Shaping a nanobody to fit a nucleotidyltransferase domain

The target was a polymerase beta nucleotidyltransferase domain-containing protein from Gammaproteobacteria. The binding site lay across its strands and the loops and helices beside them.

Target sequence: MIDLRDKDENAIIKIAIQTLGNNAEVWAYGSRVNGSSHDASDLDLVIKTPSNNPLLAEQLTKFKLGLQESNIPINVQSLDWNAIPENFKKNILMNYVVLIGGN

Starting nanobody, numbered sequentially rather than by an antibody scheme: QVQLVESGGGLVQPGGSLRLSCVASGFTVRTYDMNWFRQAPGKEREFVAGVDALDGETYYADSVKGRFTVSRDDAKNTVYLQMNSLKPEDTGVYYCKRVARRGIPALWGQGTQVTVSS

This is the structural model for those sequences.
Amino acid sequence: MIDLRDKDENAIIKIAIQTLGNNAEVWAYGSRVNGSSHDASDLDLVIKTPSNNPLLAEQLTKFKLGLQESNIPINVQSLDWNAIPENFKKNILMNYVVLIGGN
Amino acid sequence: QVQLVESGGGLVQPGGSLRLSCVASGFTVRTYDMNWFRQAPGKEREFVAGVDALDGETYYADSVKGRFTVSRDDAKNTVYLQMNSLKPEDTGVYYCKRVARRGIPALWGQGTQVTVSS
Repeated sequence: MIDLRDKDENAIIKIAIQTLGNNAEVWAYGSRVNGSSHDASDLDLVIKTPSNNPLLAEQLTKFKLGLQESNIPINVQSLDWNAIPENFKKNILMNYVVLIGGN
Repeated sequence: QVQLVESGGGLVQPGGSLRLSCVASGFTVRTYDMNWFRQAPGKEREFVAGVDALDGETYYADSVKGRFTVSRDDAKNTVYLQMNSLKPEDTGVYYCKRVARRGIPALWGQGTQVTVSS
């Protein structure tokens, strides 16, 4: 489960569909997923695309802009899975929630 | 009633192979990210391998890359872990996990024991 308001979760999903299309999964991880969050905790997201169809910089920029223009009241960090260190990936894989997965 | 049941574990010599199965009931594995984890005695559970719902992309822990292969058989509603070139450090209880989705919590199997010893 994600410690996140339904309306914020719905907004993230809508923005993800509009900017990332059907080529991506969006994963939540960190304190809001592992039970250590509080109301001011960041929401940590990573965007995972197939290795043969990598995330374009334009897509990530549009996703972040959509979040910035929304009414989501918490800080949302968004990372490209392919741009983070392997040790960081290991930590994410321990506990994540799929918000958007390839409709 | 939703559940995951792992099988195929056992005792094997170093260098050997095993194929684990994870049979799902009450839901369709195709629509979820499905992961394998393992836990050695006295250690924390660690990620081993996974397959995504998007297009079947696979992921592996560095310690098993090139030796293990995760796969999915949609017709049998089953996820497999083919383990080759097994090492003593691969010993542990292997768990199948249905990764949490929006509004749907994670689901764990009961585990299957794998023991690699000379």

On the target, the site combined the nonpolar Leu93, Met94, Val97 and Val98 with Tyr96, the charged Glu9, Glu25 and Lys48, and a loop containing Pro50. All structures and binding effects described here were computed, and none was measured. Each round introduced mutations into the best nanobody so far, called the parent sequence, and compared the result with it.

The first round made D33T in CDR1, which was expected to hurt binding severely. The binder's Asp33 had hydrogen-bonded to the target's Tyr96 and rested against Val98, while lying near the like charge of Glu25. Threonine removed that charge, yet the complex could no longer be modelled reliably. Its short, branched side chain may have been unable to reach Tyr96.

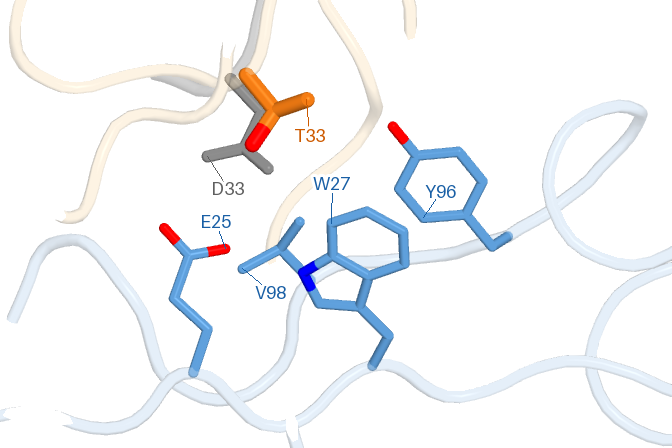
D33T, with the old side chain in gray, the new one in orange and the target's Glu25, Trp27, Tyr96 and Val98 in blue. Here and below, any dashes link polar atoms that lie close in one sampled model; some don't hold up in repeat predictions, and the text doesn't count them.

Next came D33E, also expected to hurt badly. Glutamate kept the acid group but held it one carbon farther out, and no dependable binding arrangement emerged. The position seemed to demand a particular reach.

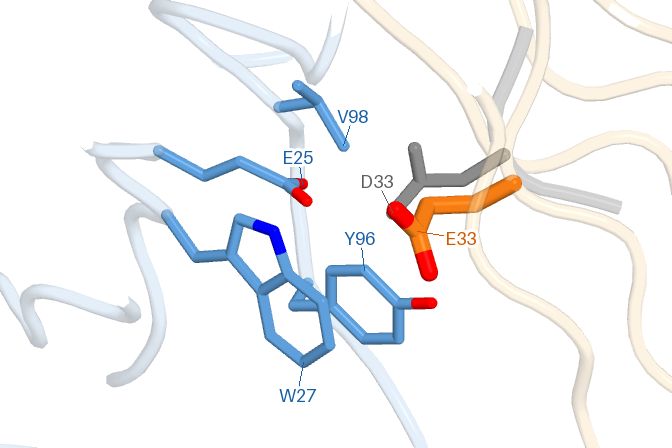
D33E beside the target's Glu25, Tyr96 and Val98.

In round three, L54V in CDR2 was expected to hurt greatly. The binder's Leu54 had nestled among the target's Asn23, Ala24, Glu25, Pro50 and Gly102, with a backbone hydrogen bond to Glu25. The variant's placement was uncertain, perhaps because valine is shorter and branches next to the backbone.

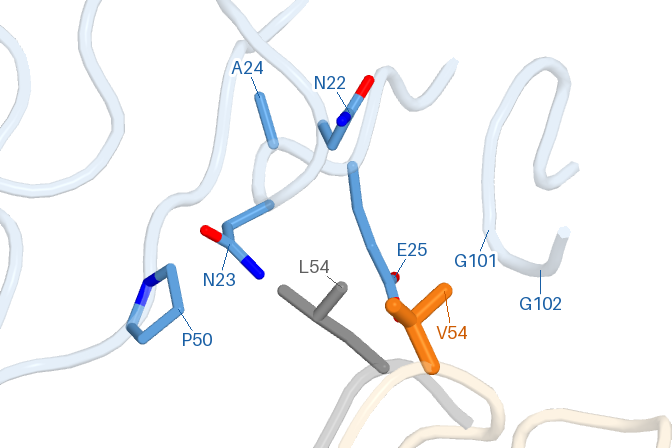
L54V among the target's Asn23, Ala24, Glu25 and Pro50.

L54K followed, and it too was expected to do serious harm. Lysine might in principle have paired with the target's Glu25, but no convincing complex formed. A flexible, charged chain was probably a poor replacement for leucine's compact nonpolar tip.

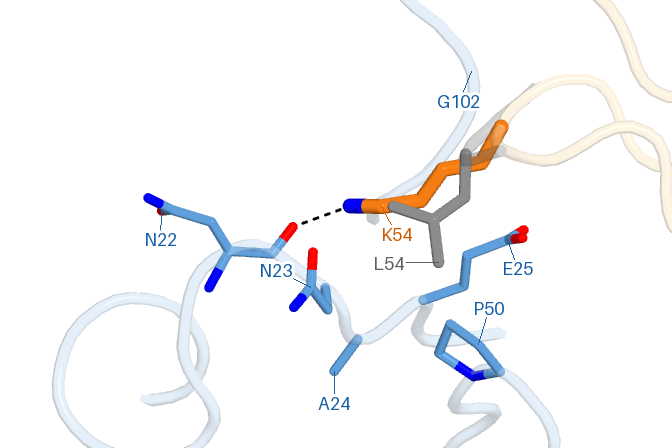
L54K near the target's Asn23, Glu25 and Pro50.

Round five tested N35Y, which was expected to hurt sharply. The binder's Asn35 had only grazed the target's Leu93 and Tyr96, and with tyrosine the docking became unreliable. Light contact evidently did not guarantee room for an aromatic ring.

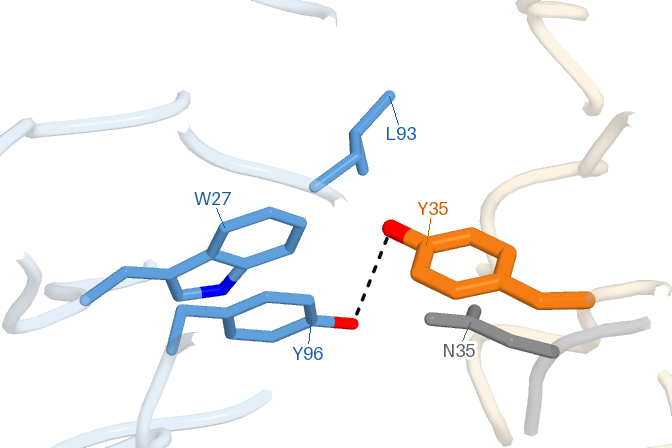
N35Y facing the target's Trp27, Leu93 and Tyr96.

The pair D33Q+R101W was expected to hurt heavily as well. Glutamine lengthened the side chain facing the target's Tyr96, while tryptophan replaced a CDR3 arginine that had just brushed the target's Val97 and Val98. With no trustworthy structure and both mutations made together, neither could be singled out.

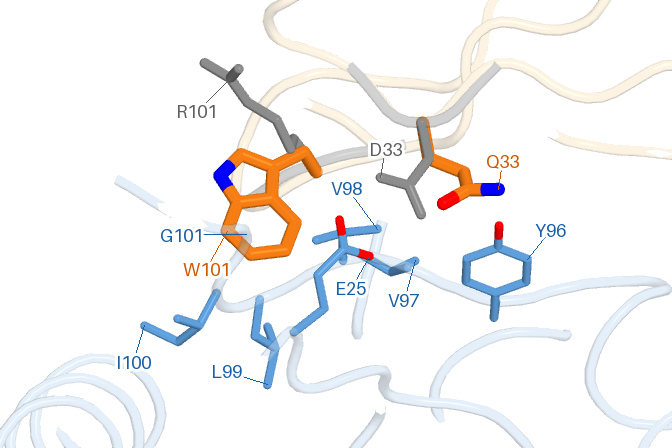
D33Q+R101W laid onto the parent's pose, near the target's Glu25, Tyr96, Val97 and Val98.

In round seven, D33L+N35F was expected to hurt a great deal. Both polar side chains near the target's Tyr96 became larger and nonpolar, and the binder found no clear position. Loss of the hydrogen bond, crowding or both could have been responsible.

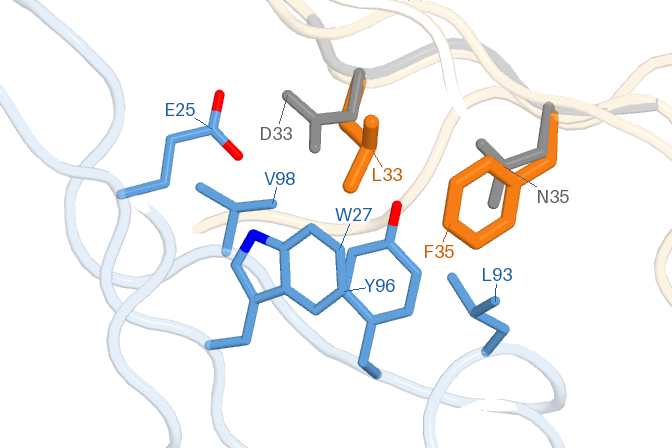
D33L+N35F laid onto the parent's pose, near the target's Glu25, Leu93 and Tyr96.

D33L was then tried alone and was again expected to hurt severely, so it did not need N35F to unsettle the modelled complex. Leucine resembles aspartate in outline but cannot hydrogen-bond through its side chain, suggesting that the target's Tyr96 needed a polar partner.

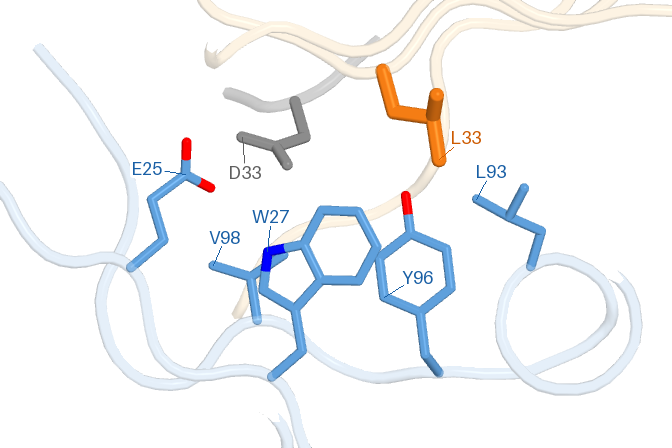
D33L beside the target's Glu25, Tyr96 and Val98.

Round nine made Y59N, which was expected to leave binding about the same and was not kept. The binder's Tyr59 had leaned on the target's Lys48, whereas asparagine only skimmed Lys48, Trp81 and Leu93. The binder's Ala53 meanwhile gained contact with the target's Gly102. The aromatic ring appeared dispensable.

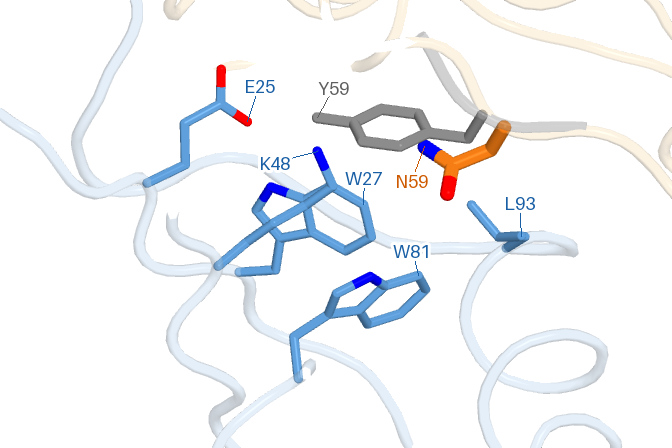
Y59N near the target's Lys48, Trp81 and Leu93.

A53P+L54Y came next and was expected to hurt. Proline, like alanine before it, made only glancing contact, while tyrosine left leucine's niche for the target's Asn103 and gave up the backbone bond to Glu25. The binder's Asp33 also lost its bond to the target's Tyr96, although the binder's Tyr59 acquired one. The interface seemed to have shifted, through either mutation or both.

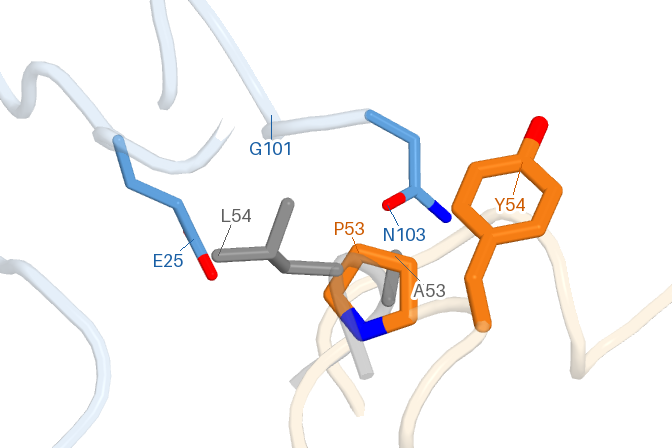
A53P+L54Y with the old binder laid onto the new pose, near the target's Glu25, Gly101 and Asn103.

In round eleven, E57W was expected to hurt. The binder's Glu57 had hydrogen-bonded to the target's Ser51, including its backbone. Tryptophan instead lay along Lys48, Thr49 and Pro50, and the binder's Asp55 lost its contact with Pro50. A broad ring apparently suited this loop less well than an acidic side chain.

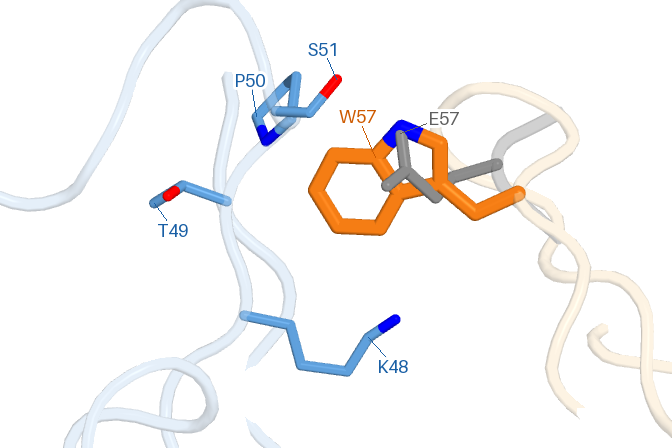
E57W along the target's Lys48, Thr49, Pro50 and Ser51.

L54I, in round twelve, was also expected to hurt. Isoleucine still met the target's Asn23, Ala24, Glu25 and Pro50, but lost Gly102 and the backbone bond to Glu25. Since leucine and isoleucine are isomers, the position of the branch probably mattered, consistent with the result for valine.

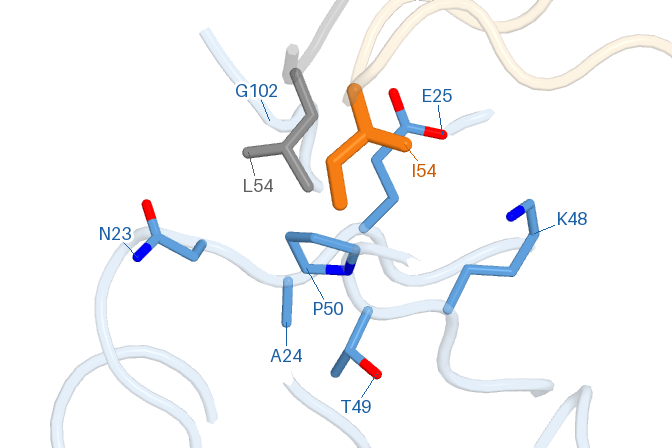
L54I among the target's Asn23, Glu25, Pro50 and Gly102.

Round thirteen made D33N, which was expected to help and became the parent sequence. Asparagine kept the hydrogen bond to the target's Tyr96 without placing a negative charge beside Glu25. Of the replacements tried here, it alone preserved both aspartate's shape and its polarity, the likely reason it fared better. Elsewhere, the binder's Tyr59 and Asp62 gained contact with the target's Leu93 and Lys90, respectively, while the binder's Leu54 lost its backbone bond to Glu25.

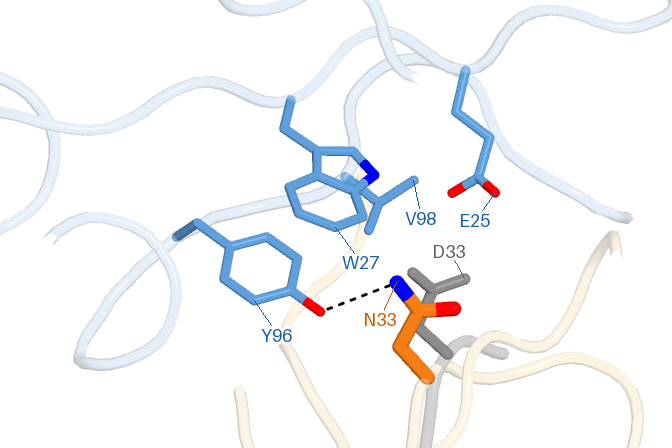
D33N beside the target's Glu25, Tyr96 and Val98.

Y59I, made on this new parent, was expected to help and was carried forward. The tyrosine had by then been touching the target's Trp27, Lys48, Trp81 and Leu93 and hydrogen-bonding to Lys48. Isoleucine retained only Leu93, and the binder's Asp62 exchanged a salt bridge with the target's Lys90 for a place near the acidic Glu86. These contacts did not explain the gain, though a compact nonpolar side chain is a plausible match for Leu93.

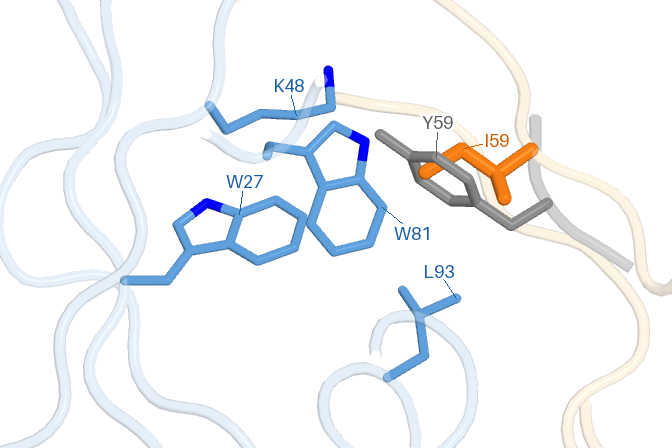
Y59I facing the target's Trp27, Lys48, Trp81 and Leu93.

In round fifteen, D55F+R102Y was expected to help, and the pair entered the parent sequence. The binder's Asp55 had met only the target's Pro50, whereas phenylalanine spread across Asn23, Ala24, Thr49 and Pro50. In CDR3, Arg102 had formed a salt bridge with the target's Glu9, hydrogen-bonded to Asn10 and touched Ile13. Tyrosine instead settled among Ile2, Leu4, Asp6, Glu9 and Leu99, hydrogen-bonding to Asp6 and the backbone from Leu4 to Asp6 while keeping the main-chain bond to Val98. The binder's Leu54 also regained its bond to the target's Glu25, and Ile59 reached the target's Lys48 and Trp81. Both rings plausibly buried more surface, but their contributions could not be separated.

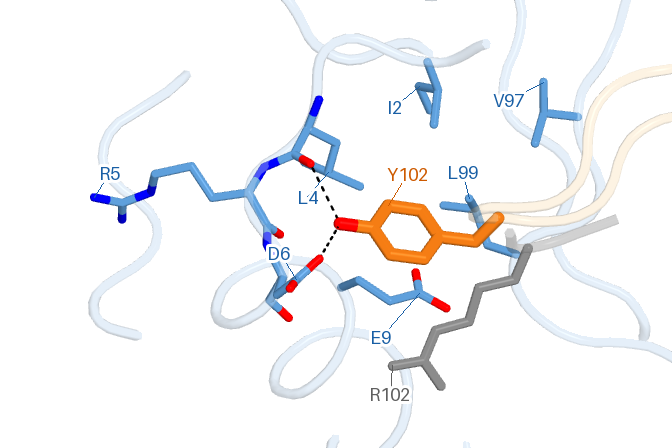
R102Y among the target's Ile2, Leu4, Arg5, Asp6, Glu9 and Leu99.

R101G followed, was expected to make little difference and was not adopted. In the current parent, the binder's Arg101 had hydrogen-bonded to the target's Asn103 and the backbone of Gly102. Glycine lost these bonds, but the binder's Thr31 and Ile104 picked up contacts with Asn103, which may have compensated.

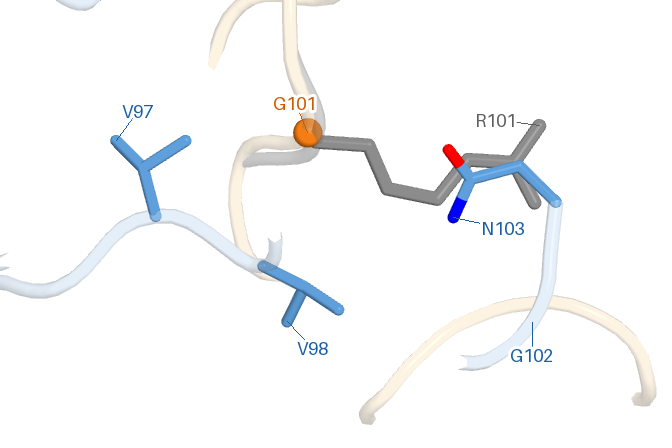
R101G near the target's Val97, Val98, Gly102 and Asn103.

Round seventeen combined D52Y+R101V, which was expected to hurt greatly. The binder's Asp52, though close to the target's Glu25, had formed a salt bridge with Lys48. Tyrosine lost this and lay against Trp27, while valine replaced the arginine's hydrogen bonds with simple contact at Asn103. The binder's Leu54, Phe55 and Ile59 lost interactions too. Because removing the arginine had been tolerated, D52Y was the likelier cause, although it was not tested alone.

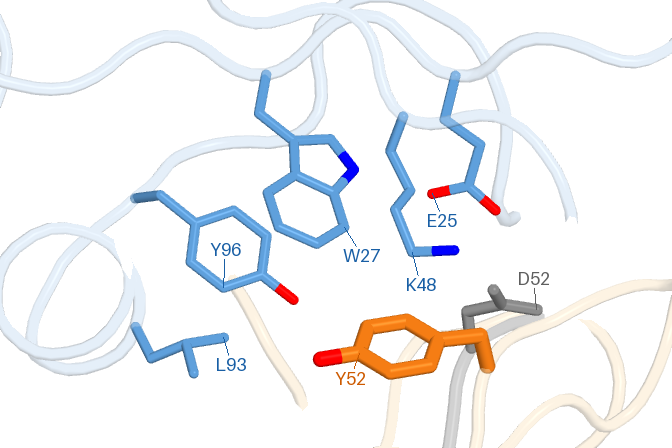
D52Y near the target's Glu25, Trp27 and Lys48.

In round eighteen, E57D was expected to neither help nor hurt appreciably, and the parent sequence was retained. Aspartate stayed against the target's Pro50 but traded the hydrogen bonds to Ser51 for a salt bridge with Lys48. Either acid could apparently find a polar partner here.

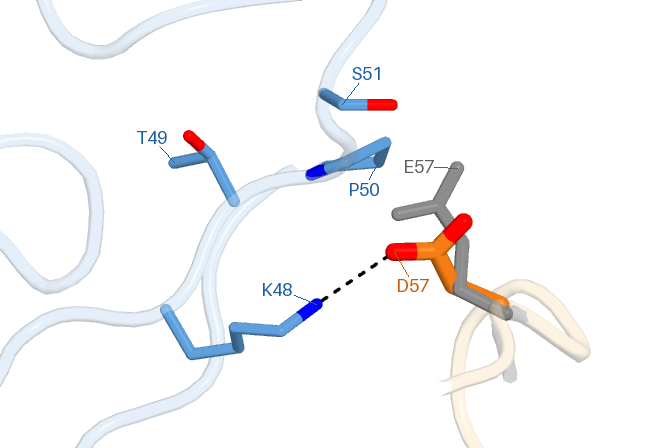
E57D beside the target's Lys48, Pro50 and Ser51.

The best design was therefore the one from round fifteen, D33N+D55F+Y59I+R102Y. Its interface was modelled with confidence, and it was predicted to bind far better than the starting nanobody.

Final sequence: QVQLVESGGGLVQPGGSLRLSCVASGFTVRTYNMNWFRQAPGKEREFVAGVDALFGETIYADSVKGRFTVSRDDAKNTVYLQMNSLKPEDTGVYYCKRVARYGIPALWGQGTQVTVSS

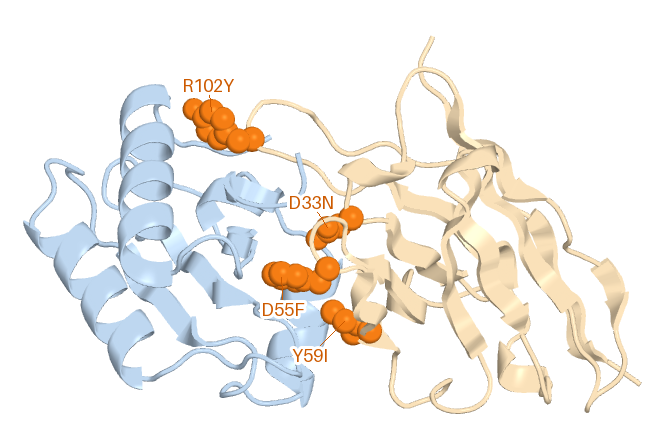
The final complex, with the target in pale blue, the binder in pale orange and the side chains that differ from the start as orange spheres.

For this target, the predictions favored a short, neutral amide at binder position 33, which in the final model hydrogen-bonded to the target's Glu25 and Tyr96. They favored leucine at 54 beside the target's Glu25, an acid at 57 by the Pro50 loop and isoleucine at 59 against Lys48, Trp81 and Leu93. Phenylalanine at 55 and tyrosine at 102 were favored as a pair, one covering the target's Pro50 and the other engaging its N-terminal segment. Keeping the binder's Asp52 opposite the target's Lys48 looked prudent, whereas the arginine at 101 seemed optional. The binder's Phe37 and Phe47 against the target's Met94 and Leu93, and its CDR3 backbone bonds to Val98, also supported the modelled interface. The predictions argued against longer, nonpolar or beta-branched side chains at 33, any of the tested replacements for Leu54, and bulky rings at 35, 57 and probably 52.